The target is HycA, the bacterial formate hydrogenlyase regulatory protein: MAVPEIIPIGYEPDYHTDTIGHWEGGQFLGSVVAAFPEGYTHTDDWPAHKRWYAVLHTFDTAGHHLNSRIERTGTDDNHRTAVDAAQERLKQWLDTLPGHRFDDIAIRPFRHEADDVLFGLVIETFEGTEHVELYPNNLGFYEPWDGLYDT

The starting binder is a nanobody: QVQLQESGGGLVAAGGSLRLSCAASGNTSRLLIMGWYRQAPGKERELVASILRFGRTNYADSVKGRFTISRDNAKNTVYLAMASLKPEDTAVYYCAAELDTYGGNGGHLDPDSAYWGQGTQVTVSS

Folding the sequences together gives this model.
């Protein structure tokens, strides 16, 4: 089954899609998210390699990707500090979006690589079936394309 | 609470194959990542492989190309197919699973937040 051109993503204030919505310029998808660099193989010092990011993607009204702001705020060695910094940075970025409000969005797949990490909404195949995954959040979107996801 | 039950360990000759299974039970609705660790005598526990709900995998370099992790989400079961086994693969193999957490786990299993099985012995004779 083909993936639709536009992927609905549901707003869930108490879960993983708690910072998505619309602004005067279109749509946005924000995250505070952990990631390891591409190619990372587990080591005993893994907390130094688990990075925290503030992420804000913006899109036009038709769901085309316009821009990404991404900042690494620390590692899991200083978990609380890194997360708090990412949350504050994301808040600051959201405050720059005139008229922003949180609600469901509908955006097109996109890919943005930075800091040796894949960010984006990318079409993937698992056991012969296509789905869409939001990286590095690891949220999987699939039929019936109702904005719900699995983690 | 999540409970993990491994099976499939045993004694096998070098070059042989084994398939490990791990079934999860309890409050499994938010299982994010499942995987396998192993611990040989006198060594620290090390990650062997992990798999996300939608199938993305990670492998230790020492097992790439020889081991395959897979997952049946309907059964909350993870499998480790081990081929071309070597004596250095001898260890107790532990199933691990992590529930969904704020910000995700970065695509890798966090041993400090995981639920663990009791372990199953794999012995590879020369």
């Amino acid at each position: 089954m083909a993936v639709p051109e536009i992927i609905p993503i549901g707003y869930e204030p108490d879960y993983h899609t708690d910072t998505i919505g619309h602004w005067e310029g279109g749509q946005f998808l924000g995250s505070v998210v952990a990631a390891f660099p591409e190619g990372y193989t587990h080591t005993d010092d893994w907390p130094a390699h688990k990075r925290w990011y503030a992420v804000l993607h913006t899109f036009d009204t038709a769901g085309h990707h316009l821009n990404s702001r991404i900042e690494r705020t620390g590692t899991d060695d200083n978990h609380r500090t890194a997360v708090d910094a990412a949350q504050e940075r994301l808040k600051q970025w959201l405050d720059t979006l005139p008229g922003h409000r949180f609600d469901d969005i509908a955006i097109r797949p996109f890919r943005h690589e930075a800091d040796d990490v894949l960010f984006g909404l990318v079409i993937e195949t698992f056991e012969g079936t296509e789905h869409v995954e939001l990286y590095p959040n690891n949220l999987g979107f699939y039929e019936p394309w109702d904005g719900l996801y699995d983690t | 609470q999540v409970q993990l039950q491994e099976s499939g360990g045993g004694l096998v000759a070098a070059g042989g194959s084994l398939r490990l299974s791990c079934a999860a039970s309890g409050n499994t609705s938010r299982l994010l990542i499942m995987g396998w660790y192993r611990q040989a005598p006198g060594k620290e526990r090390e990650l062997v492989a992990s798999i996300l709900r939608f199938g993305r995998t990670n492998y230790a370099d020492s097992v790439k190309g020889r081991f395959t992790i897979s997952r049946d989400n309907a059964k909350n079961t993870v499998y480790l197919a081990m081929a071309s086994l070597k004596p250095e693969d001898t260890a107790v193999y532990y199933c691990a699973a992590e529930l969904d957490t704020y910000g995700g786990n970065g695509g890798h299993l966090d041993p400090d937040s995981a639920y663990w099985g009791q372990g199953t012995q794999v012995t590879v004779s020369s």

The site spans target strands (including V32–A34 and H131–G140), helical residues W46, V83 and Q87, and loops carrying Y15, H16, F36, H42, D150 and T151. The nanobody meets it mainly through its CDR loops. Numbering is sequential along each chain, without an antibody scheme. Every structure and binding outcome here is computed, not measured.

Each mutant is compared with the parent, the best design up to that point. Changes are always in the binder.

Problem: Binder L52 in CDR2 rests against target N138, and D112 in CDR3 grazes target W46. For binding, is the L52→Y + D112→S mutant an upgrade or a downgrade?

Solution: A large predicted downgrade. The mutant cannot be placed reliably on the target. Tyrosine may crowd N138, or losing the aspartate may unsettle CDR3, but the pair cannot be separated.

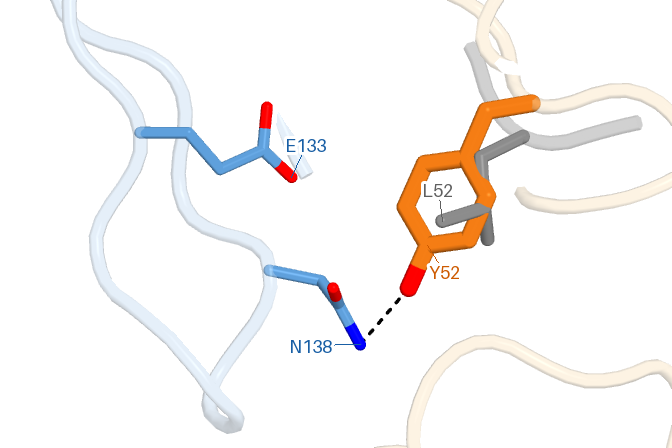
L52→Y near target E133 and N138, with the old side chain gray, the new one orange and target residues blue. The close-ups each come from a single predicted structure, whose polar contacts are dashed; the text follows the consensus of the predictions, so the two can differ.

Problem: In CDR3, Y102 lies against target V32 and V83 and hydrogen-bonds to Q87, while H108 contacts target F36 and Y40. Suppose Y102→N + H108→Y were introduced. What would happen to binding?

Solution: It would probably weaken greatly, and no dependable complex emerges. Asparagine is short and polar, a poor substitute for a ring against valines, while tyrosine may be too big at 108. Either could be responsible.

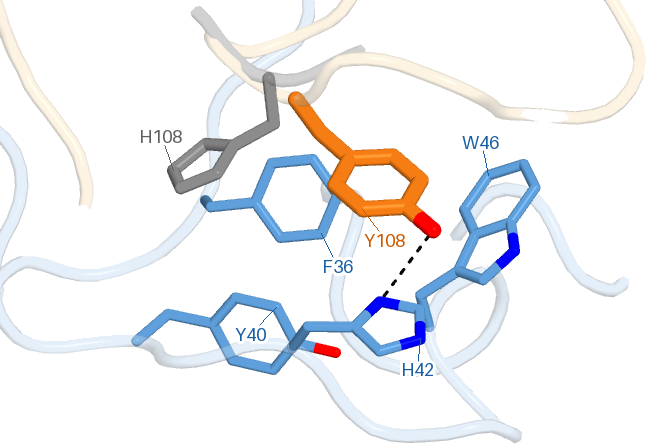
H108→Y beside target F36, Y40, H42 and W46.

Problem: L32 in CDR1 leans on T151, at the end of the target chain. Explain briefly how L32→Q changes binding.

Solution: It boosts predicted binding, and this mutant becomes the parent. Q32 keeps the contact with T151. An amide probably suits this polar spot better than leucine, since it can both pack and form hydrogen bonds.

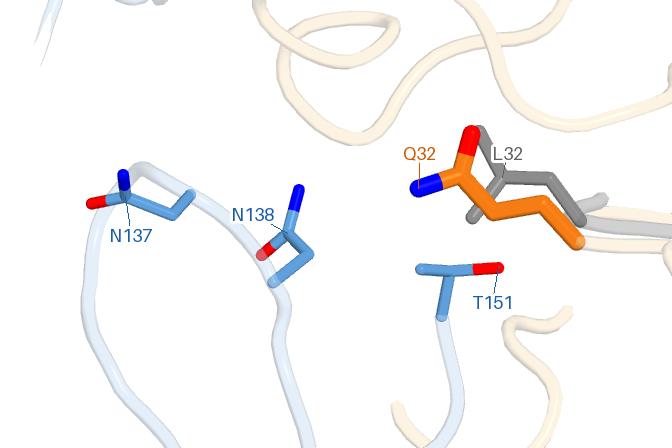
L32→Q with target N137, N138 and T151.

Problem: Y59 in CDR2 has no consistent target contact, and T101 in CDR3 only brushes target H16. State whether Y59→W + T101→S is favourable or unfavourable for binding.

Solution: Favourable in the prediction, so both changes join the parent. W59 just reaches target T41, and S101 still brushes H16. Binder D110 no longer sits near target D76, which may relieve repulsion between the acids. Neither change can claim the gain alone.

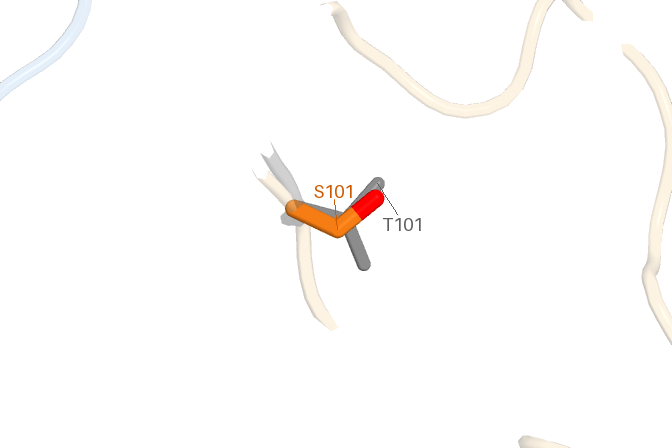
T101→S, with no target residue near enough to draw.

Problem: P111 in CDR3 sits against target W46. Is the P111→L mutant an upgrade or a downgrade?

Solution: A predicted downgrade. Although larger, leucine makes only glancing contact with W46. Proline's ring probably fits the flat tryptophan face better, and its rigidity may steady the loop.

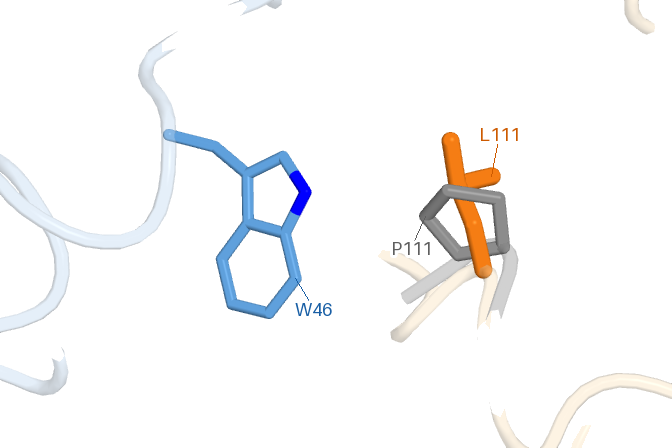
P111→L next to target W46.

Problem: Binder Q32 contacts target T151, and S101 lightly touches target H16. Suppose Q32→L + S101→T restored the starting residues. What would happen to binding?

Solution: It would probably weaken. The restored residues make similar contacts, but binder L52 comes away from target N138. The result fits the earlier preference for glutamine at 32, without isolating the effect at 101.

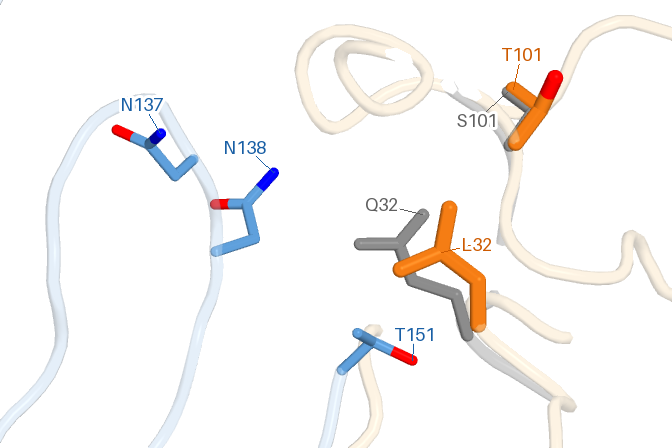
Q32→L + S101→T, shown with target N137, N138 and T151.

Problem: G55 in CDR2 skims target F126. How does G55→R change binding?

Solution: It sharply erodes predicted binding, even though R55 lies against F126 and forms a salt bridge with target E127. These contacts do not explain the loss. Glycine permits backbone angles that strain other residues, and the CDR2 turn may depend on that freedom.

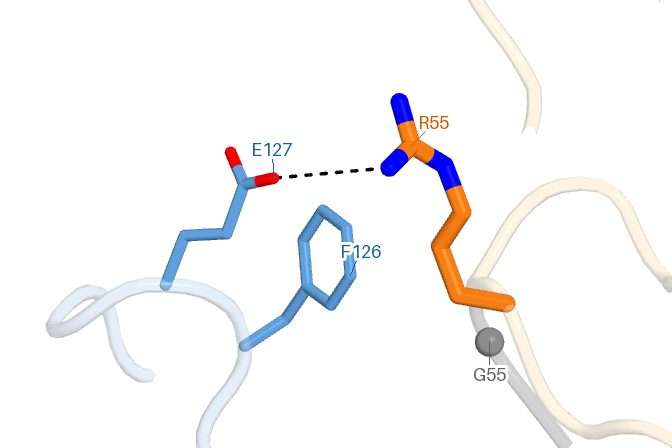
G55→R beside target F126 and E127.

Problem: G106 in CDR3 passes lightly over target A34, A35, F36 and N138. State whether G106→R is favourable or unfavourable.

Solution: Strongly unfavourable in the prediction, with no convincing bound arrangement. The loop runs close to the target here, probably leaving too little room for a long, charged side chain.

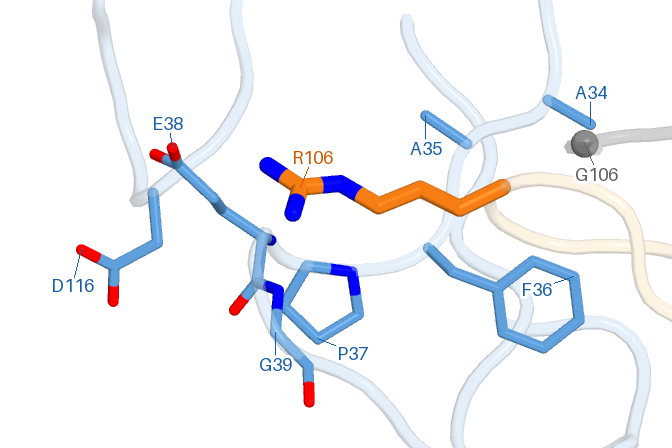
G106→R laid onto the parent's pose, near target A34–G39 and D116.

Problem: Binder S101 makes only faint contact with target H16. Is the S101→R mutant an upgrade or a downgrade?

Solution: A steep predicted downgrade, leaving the binder's position uncertain. Residue 101 lies between D100 and Y102, both closely engaged with the target, so a bulky cation may disturb how the loop presents them.

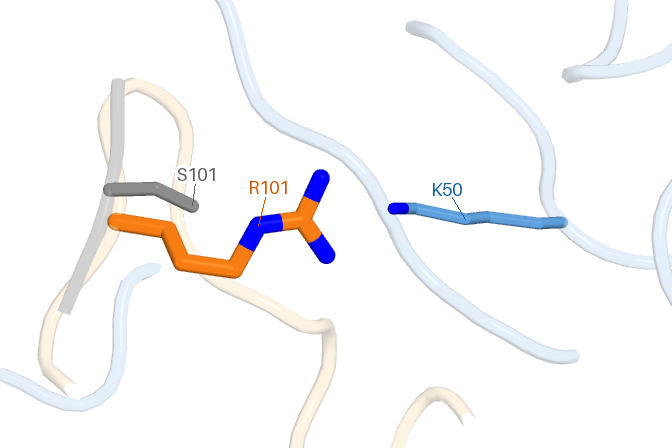
S101→R with target K50.

Problem: R30 in CDR1 grazes target Y15 and T151. Suppose R30→Y were introduced. What would happen to binding?

Solution: It would probably weaken. Y30 settles against Y15, yet the closer contact brings no benefit. Arginine's flexibility or positive charge may suit this edge better, though the contacts leave the cause open.

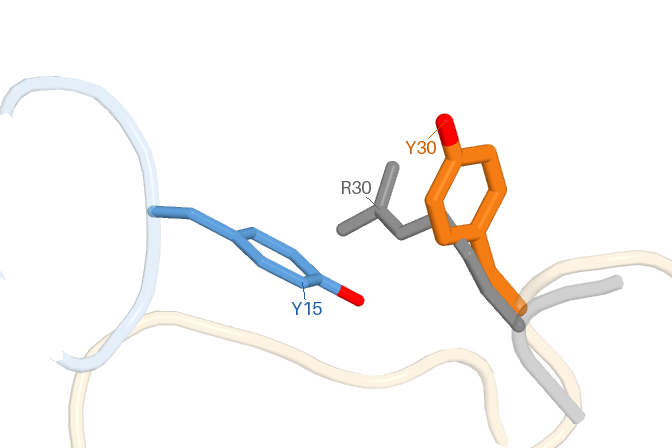
R30→Y against target Y15.

Problem: R53 in CDR2 lies along target D150 and T151. Binder Y102 nestles among target V32, W52 and V83 and hydrogen-bonds to Q87. How does R53→K + Y102→R change binding?

Solution: It erodes predicted binding. K53 keeps the old contacts and adds a salt bridge to D150. R102 turns toward target D14 and Y15, hydrogen-bonding to their backbone and pairing with D18. Binder L52 loses target N138, and binder D110 again approaches target D76. The new polar bonds probably fail to repay the vacated hydrophobic patch, although neither change is isolated.

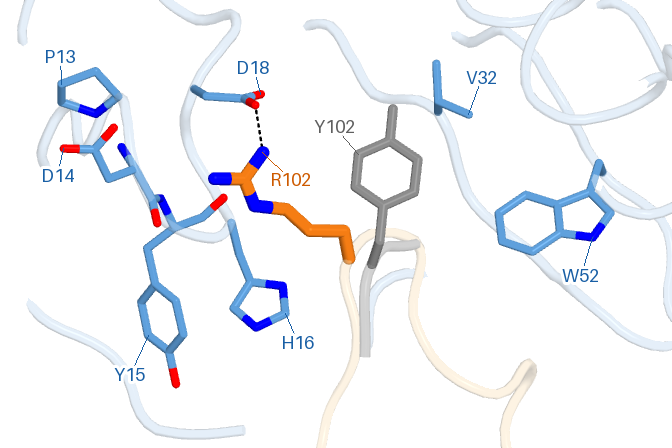
Y102→R among target D14, Y15, D18, V32 and W52.

Problem: Binder R53 rests on target D150 and T151, while S101 skims target H16. State whether R53→Y + S101→Y is favourable or unfavourable.

Solution: Very unfavourable, with no trustworthy binding mode predicted. Position 53 loses a positive charge beside an acidic chain end, and position 101 gains bulk where arginine already fared badly. Both may contribute.

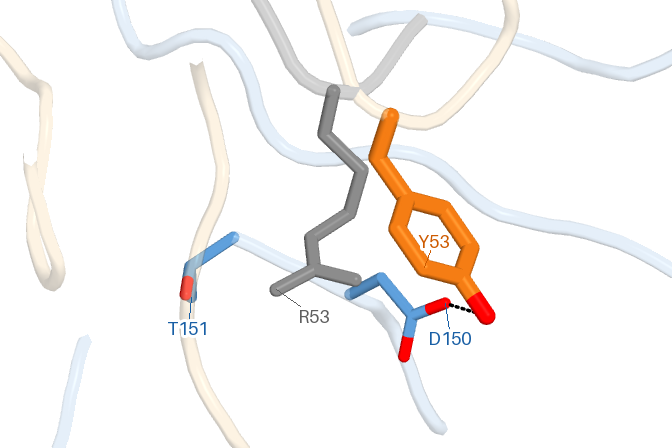
R53→Y near target D150 and T151.

Problem: Consider binder S101 again, with its light touch on target H16. Is the S101→N mutant an upgrade or a downgrade?

Solution: A large predicted downgrade, with no reliable placement. Asparagine is neutral and only modestly bigger, so charge cannot explain all the losses at 101. The loop may need a compact hydroxyl side chain, such as serine or threonine, to hold its shape.

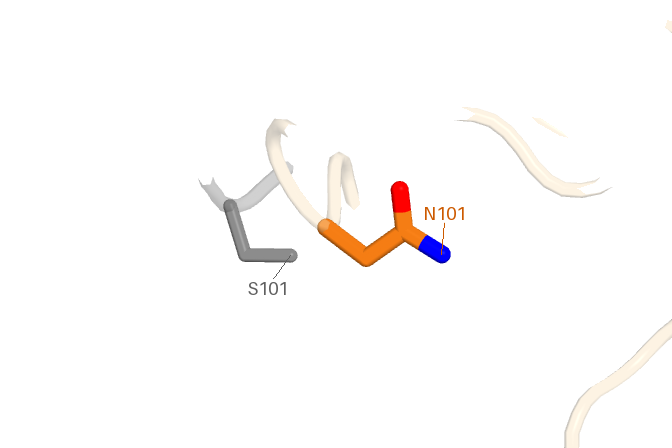
S101→N, with no target residue within drawing range.

Problem: Binder R30 brushes target Y15 and T151, while Y102 contacts target V32, W52, V83 and Q87. Suppose R30→M + Y102→V were introduced. What would happen to binding?

Solution: It would probably weaken considerably. M30 lies against Y15, but V102 manages only a faint contact with W52. Binder H108 gains target H42, while binder D100 stops packing against Y15 and D110 nears target D76. Valine seems too short to fill tyrosine's place and cannot bond to Q87, though the change at 30 may share the blame.

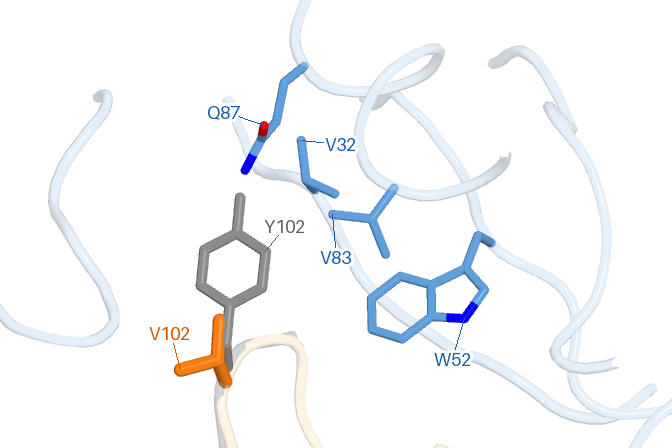
Y102→V with target V32, W52, V83 and Q87.

Problem: N105 in CDR3 lightly touches target F36, K50 and N138. How does N105→Q change binding?

Solution: It severely erodes predicted binding, and no credible complex forms in the prediction. Glutamine keeps the amide but extends it by one carbon. The sparse contacts do not account for this, though asparagine may support a turn that glutamine cannot.

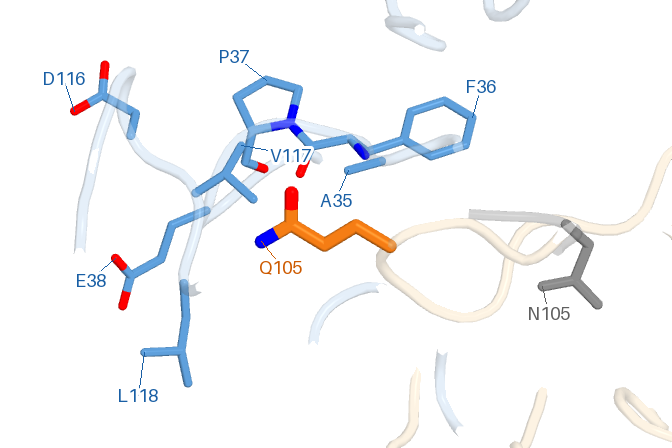
N105→Q laid onto the parent's pose, near target A35–E38 and D116–L118.

Problem: R56 in CDR2 forms a salt bridge with target E133, hydrogen-bonds to Y135 and N138, and lies against Y135. State whether R56→Q is favourable or unfavourable.

Solution: Favourable in the prediction, and the change is kept. Q56 makes just a hydrogen bond to E133. Binder H108 trades target Y40 for W46 and a hydrogen bond to H42, while binder F54 loses target Y142. The shorter side chain may let the nanobody seat better overall, though the contacts alone do not establish why.

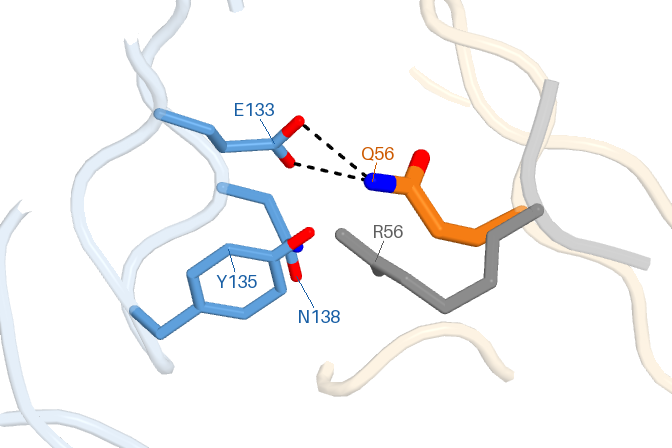
R56→Q beside target E133, Y135 and N138.

This mutant is the best design of the run. It carries L32→Q + R56→Q + Y59→W + T101→S, has a confidently modelled interface, and is predicted to bind far better than the start.

Its sequence is: QVQLQESGGGLVAAGGSLRLSCAASGNTSRLQIMGWYRQAPGKERELVASILRFGQTNWADSVKGRFTISRDNAKNTVYLAMASLKPEDTAVYYCAAELDSYGGNGGHLDPDSAYWGQGTQVTVSS

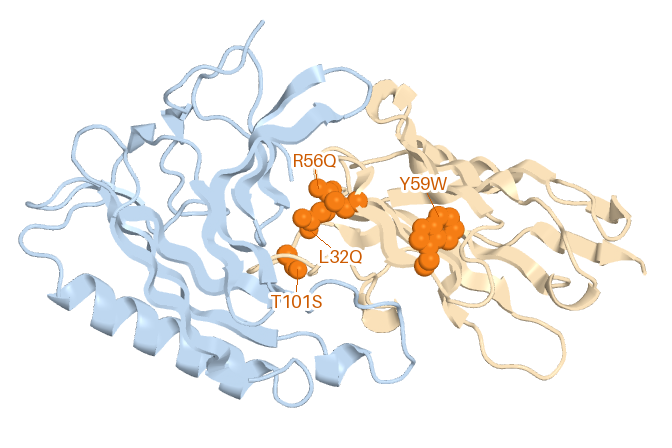
The final complex, with the target pale blue, the binder pale orange and side chains that differ from the start as orange spheres.

The predictions favour an interface built around the binder's CDR3. D100 supplies an acid that hydrogen-bonds to target Y15, H16 and T151, and G103 pairs backbone to backbone with target A34. Y102 offers a ring for target V32 and V83 and a hydroxyl for Q87; every mutant replacing it fares worse, although each carries a second change. H108, D110 and P111 gather around target W46, with proline preferred to leucine at 111.

Outside CDR3, the predictions favour glutamine at binder 32, which hydrogen-bonds to the backbone of target T151 in the final model, and at 56, facing target E133. The best design also keeps nonpolar L47 on target H42, L52 on N138 and F54 on H131, G140 and D150, with basic R53 along D150 and T151.

The predictions argue against enlarging the small binder residues G55, S101, N105 and G106, however little they seem to touch, and against tyrosine at 30. They also caution against adding salt bridges for their own sake: the mutants that gain them lose predicted binding, while giving one up at 56 improves it.